# Nanobody design against a Nakamurella terminase

A phenylalanine at the end of a helix, between a lysine and a glycine, was the landmark of this site. The target was the terminase of Nakamurella sp. PAMC28650, possibly a single domain of it, and the binder was a nanobody. Every structure and outcome described here was computed, and none was measured.

Target sequence: MTPDPWQRTVLRSDAPRILLCCSRQIGKSTVAGIKAVHTAVHQPNSLTLVIAPSQRQAMLLFRSILVVYRKFGRPVAAEAENAMSLTLENGSRIVALPADQRTIRGFAAVDLILIDEASQVDDDLYEAIRPMLAVSGGQLLVMSTPFGRRGWFYRATTATDDAWQRFVVPATQCPRISPEFLLRERADLGEHRFREEYMAEFSDSSGSVFSGADLAMILSDLPTFDLQKRLAS

Starting nanobody: QVQLQESGGGLVQPGGSLRLSCIASGRTEDIFYIGWFRQVPGKERTFVSGILELLDSTYYVNSVKGRFTISRDRAKNTVYLQMNSLKPEDTAVYYCAAFNLYSDDDYWGQGTQVTVSS

Predicted complex (target, then binder):
Amino acid sequence: MTPDPWQRTVLRSDAPRILLCCSRQIGKSTVAGIKAVHTAVHQPNSLTLVIAPSQRQAMLLFRSILVVYRKFGRPVAAEAENAMSLTLENGSRIVALPADQRTIRGFAAVDLILIDEASQVDDDLYEAIRPMLAVSGGQLLVMSTPFGRRGWFYRATTATDDAWQRFVVPATQCPRISPEFLLRERADLGEHRFREEYMAEFSDSSGSVFSGADLAMILSDLPTFDLQKRLAS
Amino acid sequence: QVQLQESGGGLVQPGGSLRLSCIASGRTEDIFYIGWFRQVPGKERTFVSGILELLDSTYYVNSVKGRFTISRDRAKNTVYLQMNSLKPEDTAVYYCAAFNLYSDDDYWGQGTQVTVSS
């Protein structure tokens, strides 16, 4: 049995910073869960943070991590478990947090940080997260669909340096996603959103109502301008 | 669908050894973890050992560390549990289980009895 190549590479990687720019539904939450549980079980007293833009999103990824922990058979028993945290008897902890400075502020010496929906995490908050790994020498895994050509995630994804080990995984690379499903999603979402949600492609429109090019086109077509029709497409 | 078939159980004296086998067939492409679990009548099924496919990492419950070894033959789609220095408290039905990356479906074998008795 052979997993997708990116899954094996991400799980085996010792790179301090791993970036996954990906489609929805490619299995990133299970891969993240394996990484979190493996770390917690094999490194006593380790700390893993699971961060997402909202508490709800962090809880969803955390639930996936708990599924993985249970499927492993709980090889190290839980000392405490609640909706946002797991503490193992070997002292390891996995803690889910929204991307909010007040919430994150009390953590130091983190061994693994997982950021889900990282394209929606503000630059200021990303800058606050980075030092948490400095003392421990821990690993950072960031995962997201694209969300406009803006912010630290876009710049990190598209840079040509070696600061990150980068993976770009469109839905077409996933053997479990049918071409028929993708055709329906393209029709339903429109080209712009389909590219971001399923093709791992950054687009001008996702963070803005219109780009400079769109605005120039709209202005040149007066008096027939219809902003609401454009926004509805 | 994944089908699992255990073998290798039996009756052995304390201090003896057995080797359990679990052969997997069917749609195994997304299986990420294969484990051994055991059950004593009237009690819940408990974890014994597991192997994480993607990392070749192994896991053991404390009571079997140093005595049991899990291993895999990928060519035969088979996972083994070598059980040494067996004790009466190891007596149970041993189940092989396989866990999928992308669904909540867990696949279980029918079990093989291990009895450690003088």
């Amino acid at each position: 049995m052979t997993p997708d190549p990116w899954q094996r590479t991400v799980l085996r990687s010792d790179a301090p910073r791993i970036l996954l720019c990906c489609s929805r539904q490619i299995g990133k939450s299970t891969v993240a869960g394996i990484k979190a549980v493996h770390t917690a079980v094999h490194q006593p007293n380790s700390l893993t943070l699971v961060i997402a833009p909202s508490q709800r999103q962090a809880m969803l990824l955390f639930r996936s991590i708990l599924v993985v922990y249970r499927k492993f058979g709980r090889p190290v028993a839980a000392e405490a478990e609640n909706a946002m945290s797991l503490t193992l008897e070997n002292g390891s902890r996995i803690v889910a947090l929204p991307a909010d400075q007040r919430t994150i502020r009390g953590f130091a010496a983190v061994d693994l940080i997982l950021i889900d929906e990282a394209s929606q995490v503000d630059d200021d908050l990303y800058e606050a997260i980075r030092p948490m790994l400095a003392v421990s020498g821990g690993q950072l895994l960031v995962m997201s669909t694209p969300f406009g050509r803006r912010g630290w995630f876009y710049r990190a994804t598209t840079a040509t340096d070696d600061a990150w080990q980068r993976f770009v995984v469109p839905a077409t690379q996933c053997p479990r996603i049918s071409p028929e499903f993708l055709l329906r999603e393209r029709a339903d979402l429109g080209e712009h959103r389909f590219r971001e949600e399923y093709m791992a492609e950054f687009s001008d429109s996702s963070g803005s109502v219109f780009s400079g090019a769109d605005l120039a086109m709209i202005l040149s077509d007066l008096p027939t301008f219809d902003l609401q029709k454009r926004l509805a497409s | 669908q994944v089908q699992l078939q255990e073998s290798g159980g039996g009756l052995v004296q304390p201090g003896g050894s057995l080797r359990l086998s679990c052969i997997a067939s069917g749609r195994t492409e997304d299986i990420f973890y294969i484990g051994w679990f055991r059950q004593v009548p009237g009690k819940e099924r408990t974890f014994v050992s597991g192997i994480l496919e993607l990392l070749d990492s192994t896991y053991y419950v404390n009571s079997v560390k140093g005595r049991f070894t899990i291993s895999r033959d990928r060519a035969k789609n088979t996972v083994y549990l070598q059980m040494n220095s067996l004790k009466p408290e190891d007596t149970a039905v041993y189940y092989c289980a396989a866990f999928n990356l992308y669904s909540d479906d867990d696949y279980w074998g029918q079990g093989t009895q291990v009895t450690v008795s003088s």

Numbering is sequential along each chain, with no antibody scheme applied. In the starting model, the nanobody's Phe32, Tyr33, Phe47, Leu52 and Tyr59 surrounded target Phe72, while CDR3 lay against target Lys71. Each mutant was compared with the parent sequence, meaning the best design up to that point.

1. On this prediction, Y102G would make binding no different. In CDR3, Tyr102 had packed against and hydrogen-bonded to target Gln7 and Arg176, whereas glycine made no lasting contact. Those interactions apparently brought little net benefit.

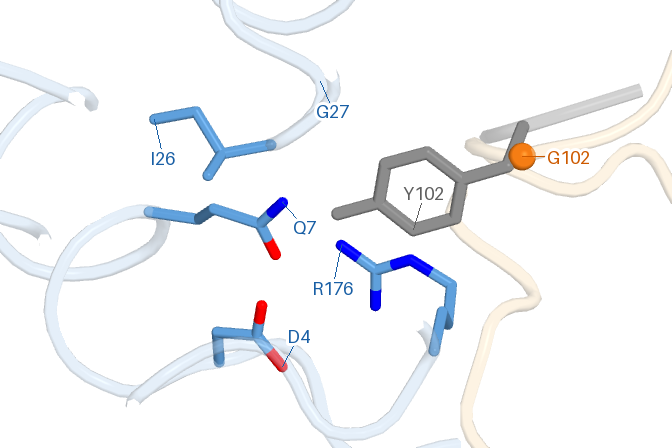
Y102G near target Gln7 and Arg176, with the old side chain in gray, the new residue in orange and the target's residues in blue. Here and below, any dashes link polar atoms that lie close in one sampled model; the text goes by what most predictions agree on, which may be fewer bonds.

2. The predicted effect of L55W/F99R/L101Y on binding was severely detrimental. Leu55 in CDR2 had rested on target Leu11, Arg12 and His38, while in CDR3 Phe99 had met target Lys71 and Leu101 target Thr30. The mutant could not be placed reliably, so its contacts were unknown. Added bulk, or an arginine beside a lysine, might have been responsible, but no single change could be blamed.

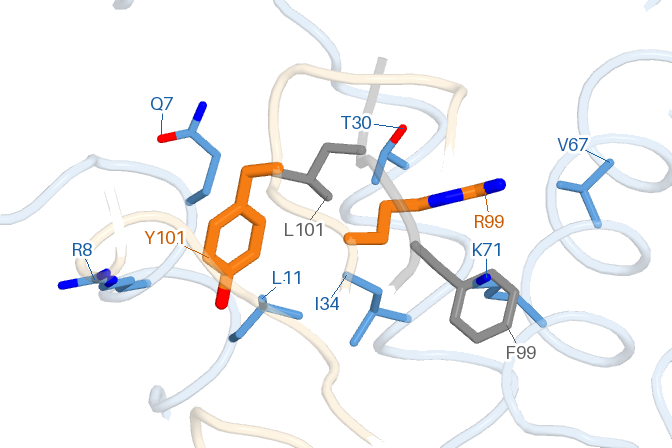
L101Y and F99R, with target residues including Thr30, Ile34 and Lys71.

3. Modelling indicated that S57L weakened the interface. Ser57 in CDR2 had only grazed target His38 and His42, and leucine packed against His38. The added contact did not explain the loss, though a small polar residue may suit these histidines better.

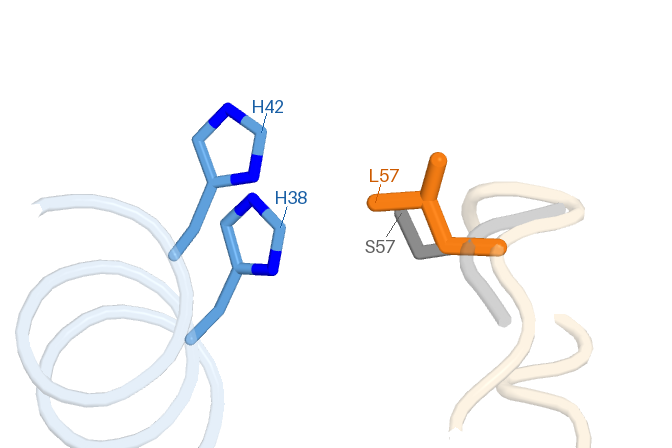
S57L beside target His38 and His42.

4. With I31V/T58S/D105V in place, the target was predicted to be engaged about as well as by the parent sequence. Valine at CDR1 position 31 brushed target Met1, where isoleucine had made no stable contact. Position 58 in CDR2 still skimmed target His42, and position 105 in CDR3 stayed clear of the target. Their peripheral location probably explained the tolerance.

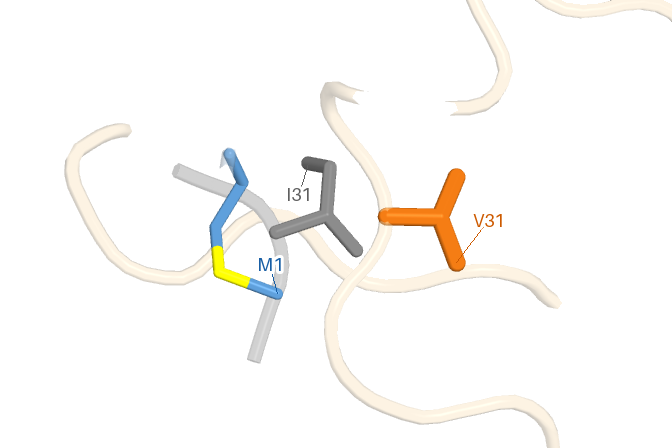
I31V near target Met1.

5. On this prediction, Y102F would make binding stronger, and the mutant became the parent sequence. Without the hydroxyl, the ring gave up its hydrogen bonds to target Gln7 and Arg176 and settled against Pro3, Gln7, Thr30, Val31 and Ile34. The nanobody's Phe32 moved from target Ile34 and Phe72 to Thr2 and Pro3, its Leu52 left Ile34, and its Asn100 gained a hydrogen bond to the Met1 backbone. This largely nonpolar patch probably welcomed a ring with no hydroxyl to bury, a gain that glycine could not have offered.

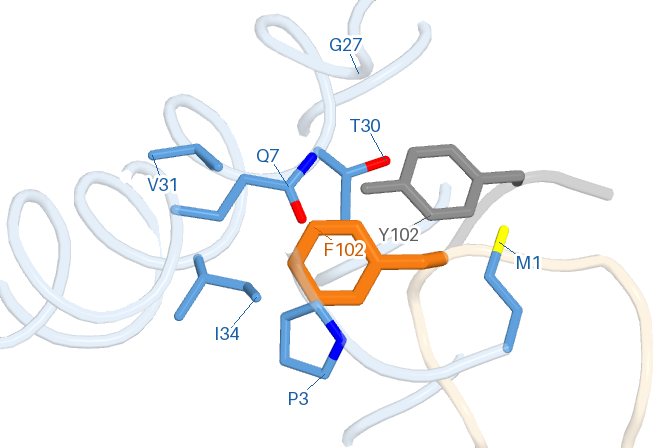
Y102F among target Pro3, Gln7, Thr30, Val31 and Ile34.

6. The computed effect of N100F on binding was detrimental. Phenylalanine at this CDR3 position lost the asparagine's hydrogen bond to the target's Met1 backbone and made only glancing contact with Lys71. The nanobody's Phe32 also slipped from target Thr2 and Pro3 back to Phe72, suggesting that Asn100 had helped hold the loops against the N terminus.

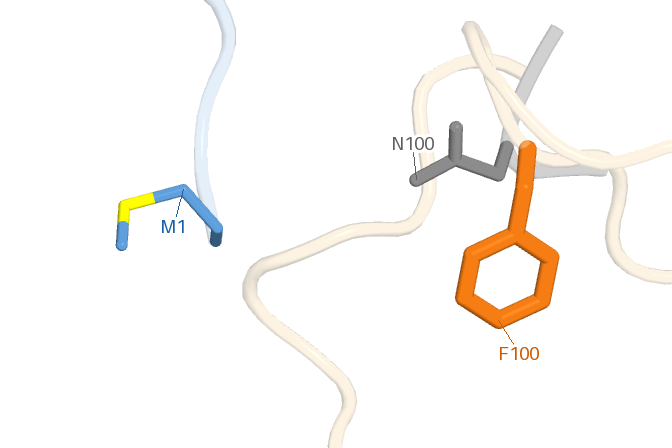
N100F near target Met1.

7. Modelling indicated that D30T left the interface about as strong as before. Asp30 in CDR1 had packed against target Met1 and hydrogen-bonded to its backbone, while threonine merely brushed it. The nanobody's Glu29 also left target Thr2, and its Phe102 left Val31. These contacts seemed dispensable.

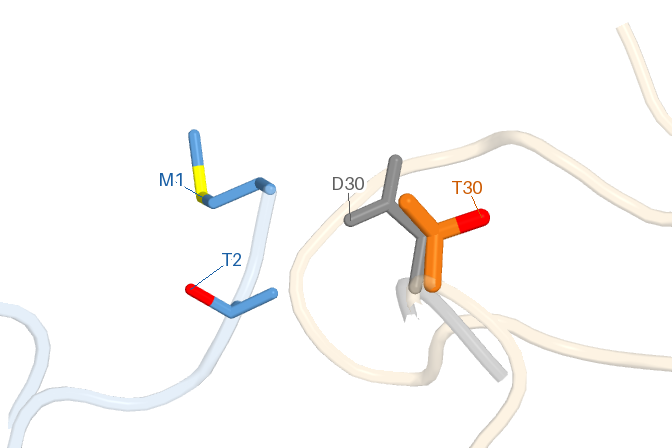
D30T beside target Met1 and Thr2.

8. With Y33L/L52F/L101Y in place, the target was predicted to be engaged far less well than by the parent sequence. In CDR1, Leu33 still touched target Phe72 but lost the tyrosine's hydrogen bond to that residue's backbone and its packing on Lys71. In CDR2, Phe52 kept target Phe72 and added His38, while Tyr101 in CDR3 kept Ile34 and Phe72 but lost Lys71. The close fit around Phe72 may have been upset. L101Y had also featured in mutant 2, but neither mutant isolated it.

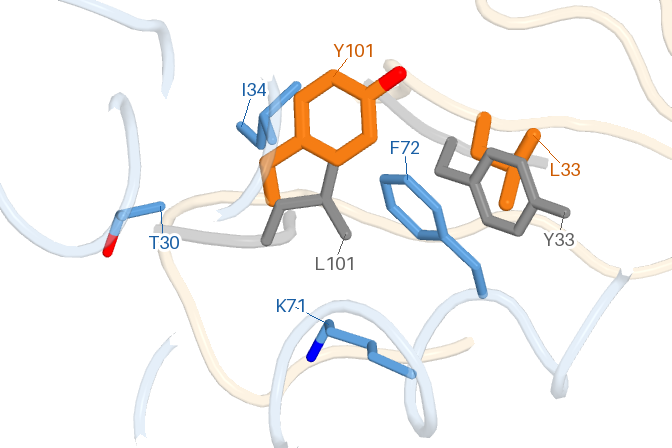
L101Y and Y33L around target Thr30, Ile34, Lys71 and Phe72.

9. On this prediction, L54Y would make binding essentially no different. Like leucine, tyrosine at this CDR2 position lay against target Arg8 and hydrogen-bonded through its own backbone to Arg12. It added packing on Arg12 without evident benefit. A main-chain bond can survive a change of side chain, which may explain the tolerance.

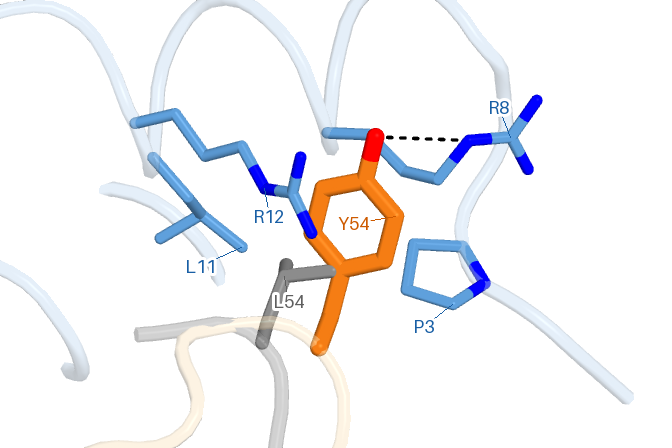
L54Y near target Arg8, Leu11 and Arg12.

10. The predicted effect of N100Q on binding was detrimental. Glutamine retained the amide but, being a methylene longer, lost the bond to the target's Met1 backbone and found no stable partner. Again the nanobody's Phe32 left target Thr2 and Pro3, and a salt bridge gained between its Asp56 and target Arg12 did not compensate. Length evidently mattered here as well as polarity.

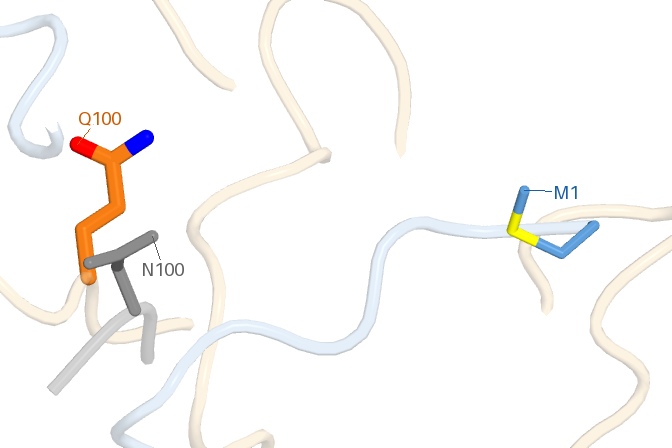
N100Q near target Met1.

11. Modelling indicated that I31M/E53D/F99V strengthened the interface, and this mutant became the parent sequence. Position 31 still had no lasting contact, while Asp53 in CDR2 came just within reach of target Arg12, which glutamate had not. Val99 packed on target Lys71, which Phe99 had only grazed in the parent, and the nanobody's Leu101 gained a backbone hydrogen bond to that lysine. A few contacts with target Met1, Thr2 and Arg12 were lost elsewhere. A smaller residue at 99 may have let CDR3 sit closer, but credit could not be divided among the changes.

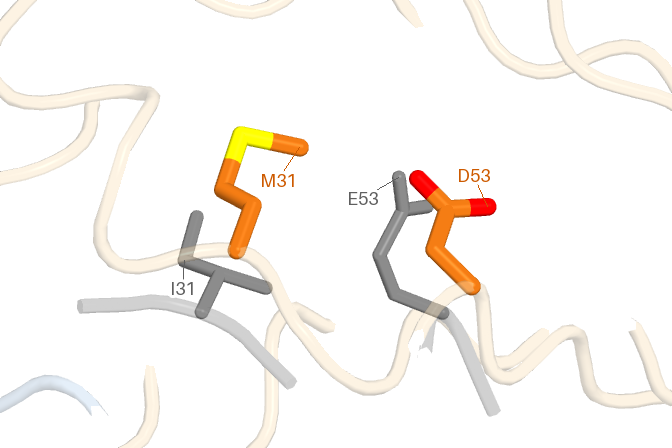
E53D and I31M, with no target residue close enough to be drawn.

12. With Y59F in place, the target was predicted to be engaged about as well as by the parent sequence. This CDR2 ring kept its packing on target Val41, His42, Phe72 and Pro75. Its hydrogen bond to target His38 disappeared, and the nanobody's Ser57 formed one instead, so the hydroxyl appeared replaceable.

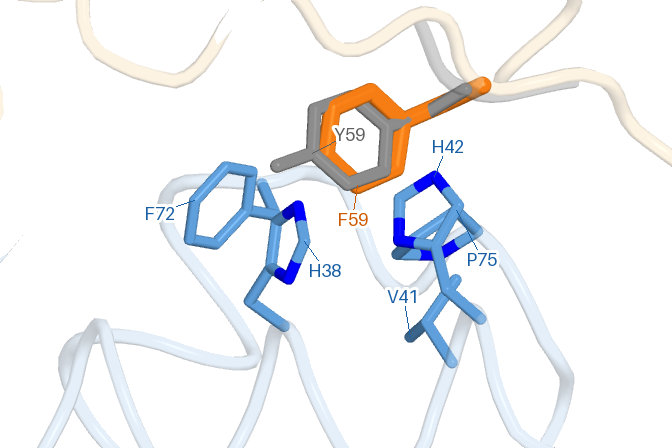
Y59F among target His38, Val41, His42, Phe72 and Pro75.

13. On this prediction, Y59D would make binding weaker. Aspartate hydrogen-bonded to target His42 and still touched Pro75, but lost the tyrosine's packing on Val41 and Phe72 and its bond to His38. The nanobody's Ser57 again took up His38, so the missing ring, perhaps along with the new charge, was the likelier cause.

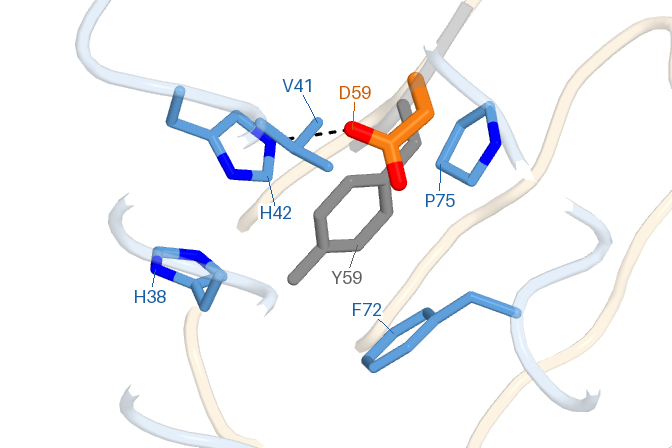
Y59D among target His38, Val41, His42, Phe72 and Pro75.

14. The computed effect of V99P on binding was neutral. Proline touched target Lys71 more lightly than valine had, and the backbone hydrogen bond to that lysine passed from the nanobody's Leu101 to Asn100. Close packing by residue 99 therefore seemed inessential.

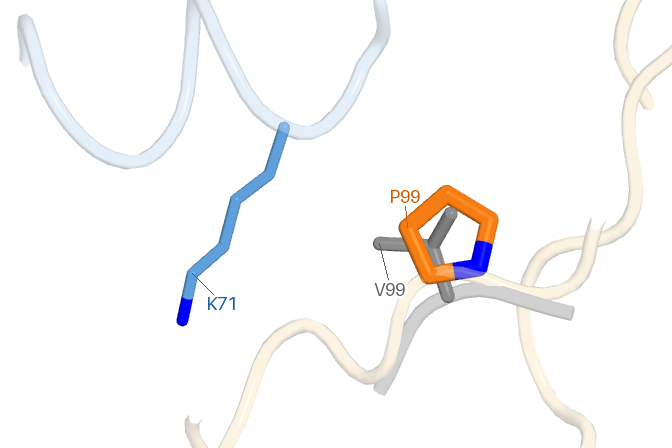
V99P beside target Lys71.

The best design was mutant 11, carrying I31M/E53D/F99V/Y102F. It was predicted to bind far better than the starting nanobody, and its interface was modelled with confidence.

Final nanobody: QVQLQESGGGLVQPGGSLRLSCIASGRTEDMFYIGWFRQVPGKERTFVSGILDLLDSTYYVNSVKGRFTISRDRAKNTVYLQMNSLKPEDTAVYYCAAVNLFSDDDYWGQGTQVTVSS

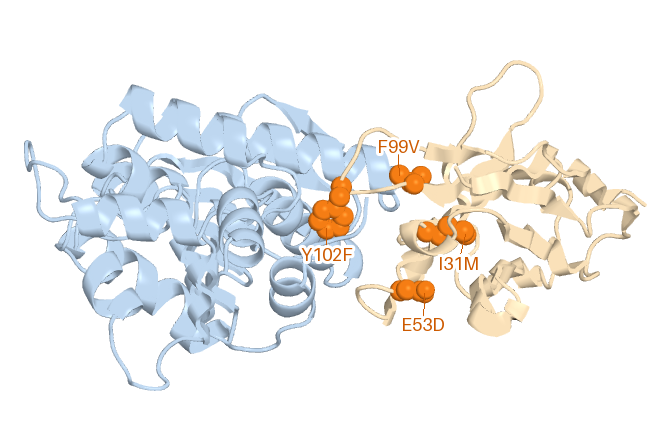
The final complex, with the target in pale blue, the nanobody in pale orange and the side chains that differ from the start as orange spheres.

The predictions favored a nonpolar ring at nanobody position 102, against target Pro3, Gln7, Thr30 and Ile34, and asparagine at 100 to reach the target's Met1 backbone. At 59 they favored an aromatic ring, with or without a hydroxyl, over target Val41, His42, Phe72 and Pro75. The nanobody's Tyr33, Leu52 and Leu101 around target Phe72, and Leu55 on target Leu11 and His38, were best kept, although they were changed only in groups. Target Lys71 was served by CDR3 backbone hydrogen bonds and a salt bridge from Asp104, with valine or proline acceptable at 99. Nanobody positions 30, 31, 54, 58 and 105 tolerated the changes tried. The predictions argued against leucine at 57, aspartate at 59, larger side chains at 100, and reshaping several core contacts at once.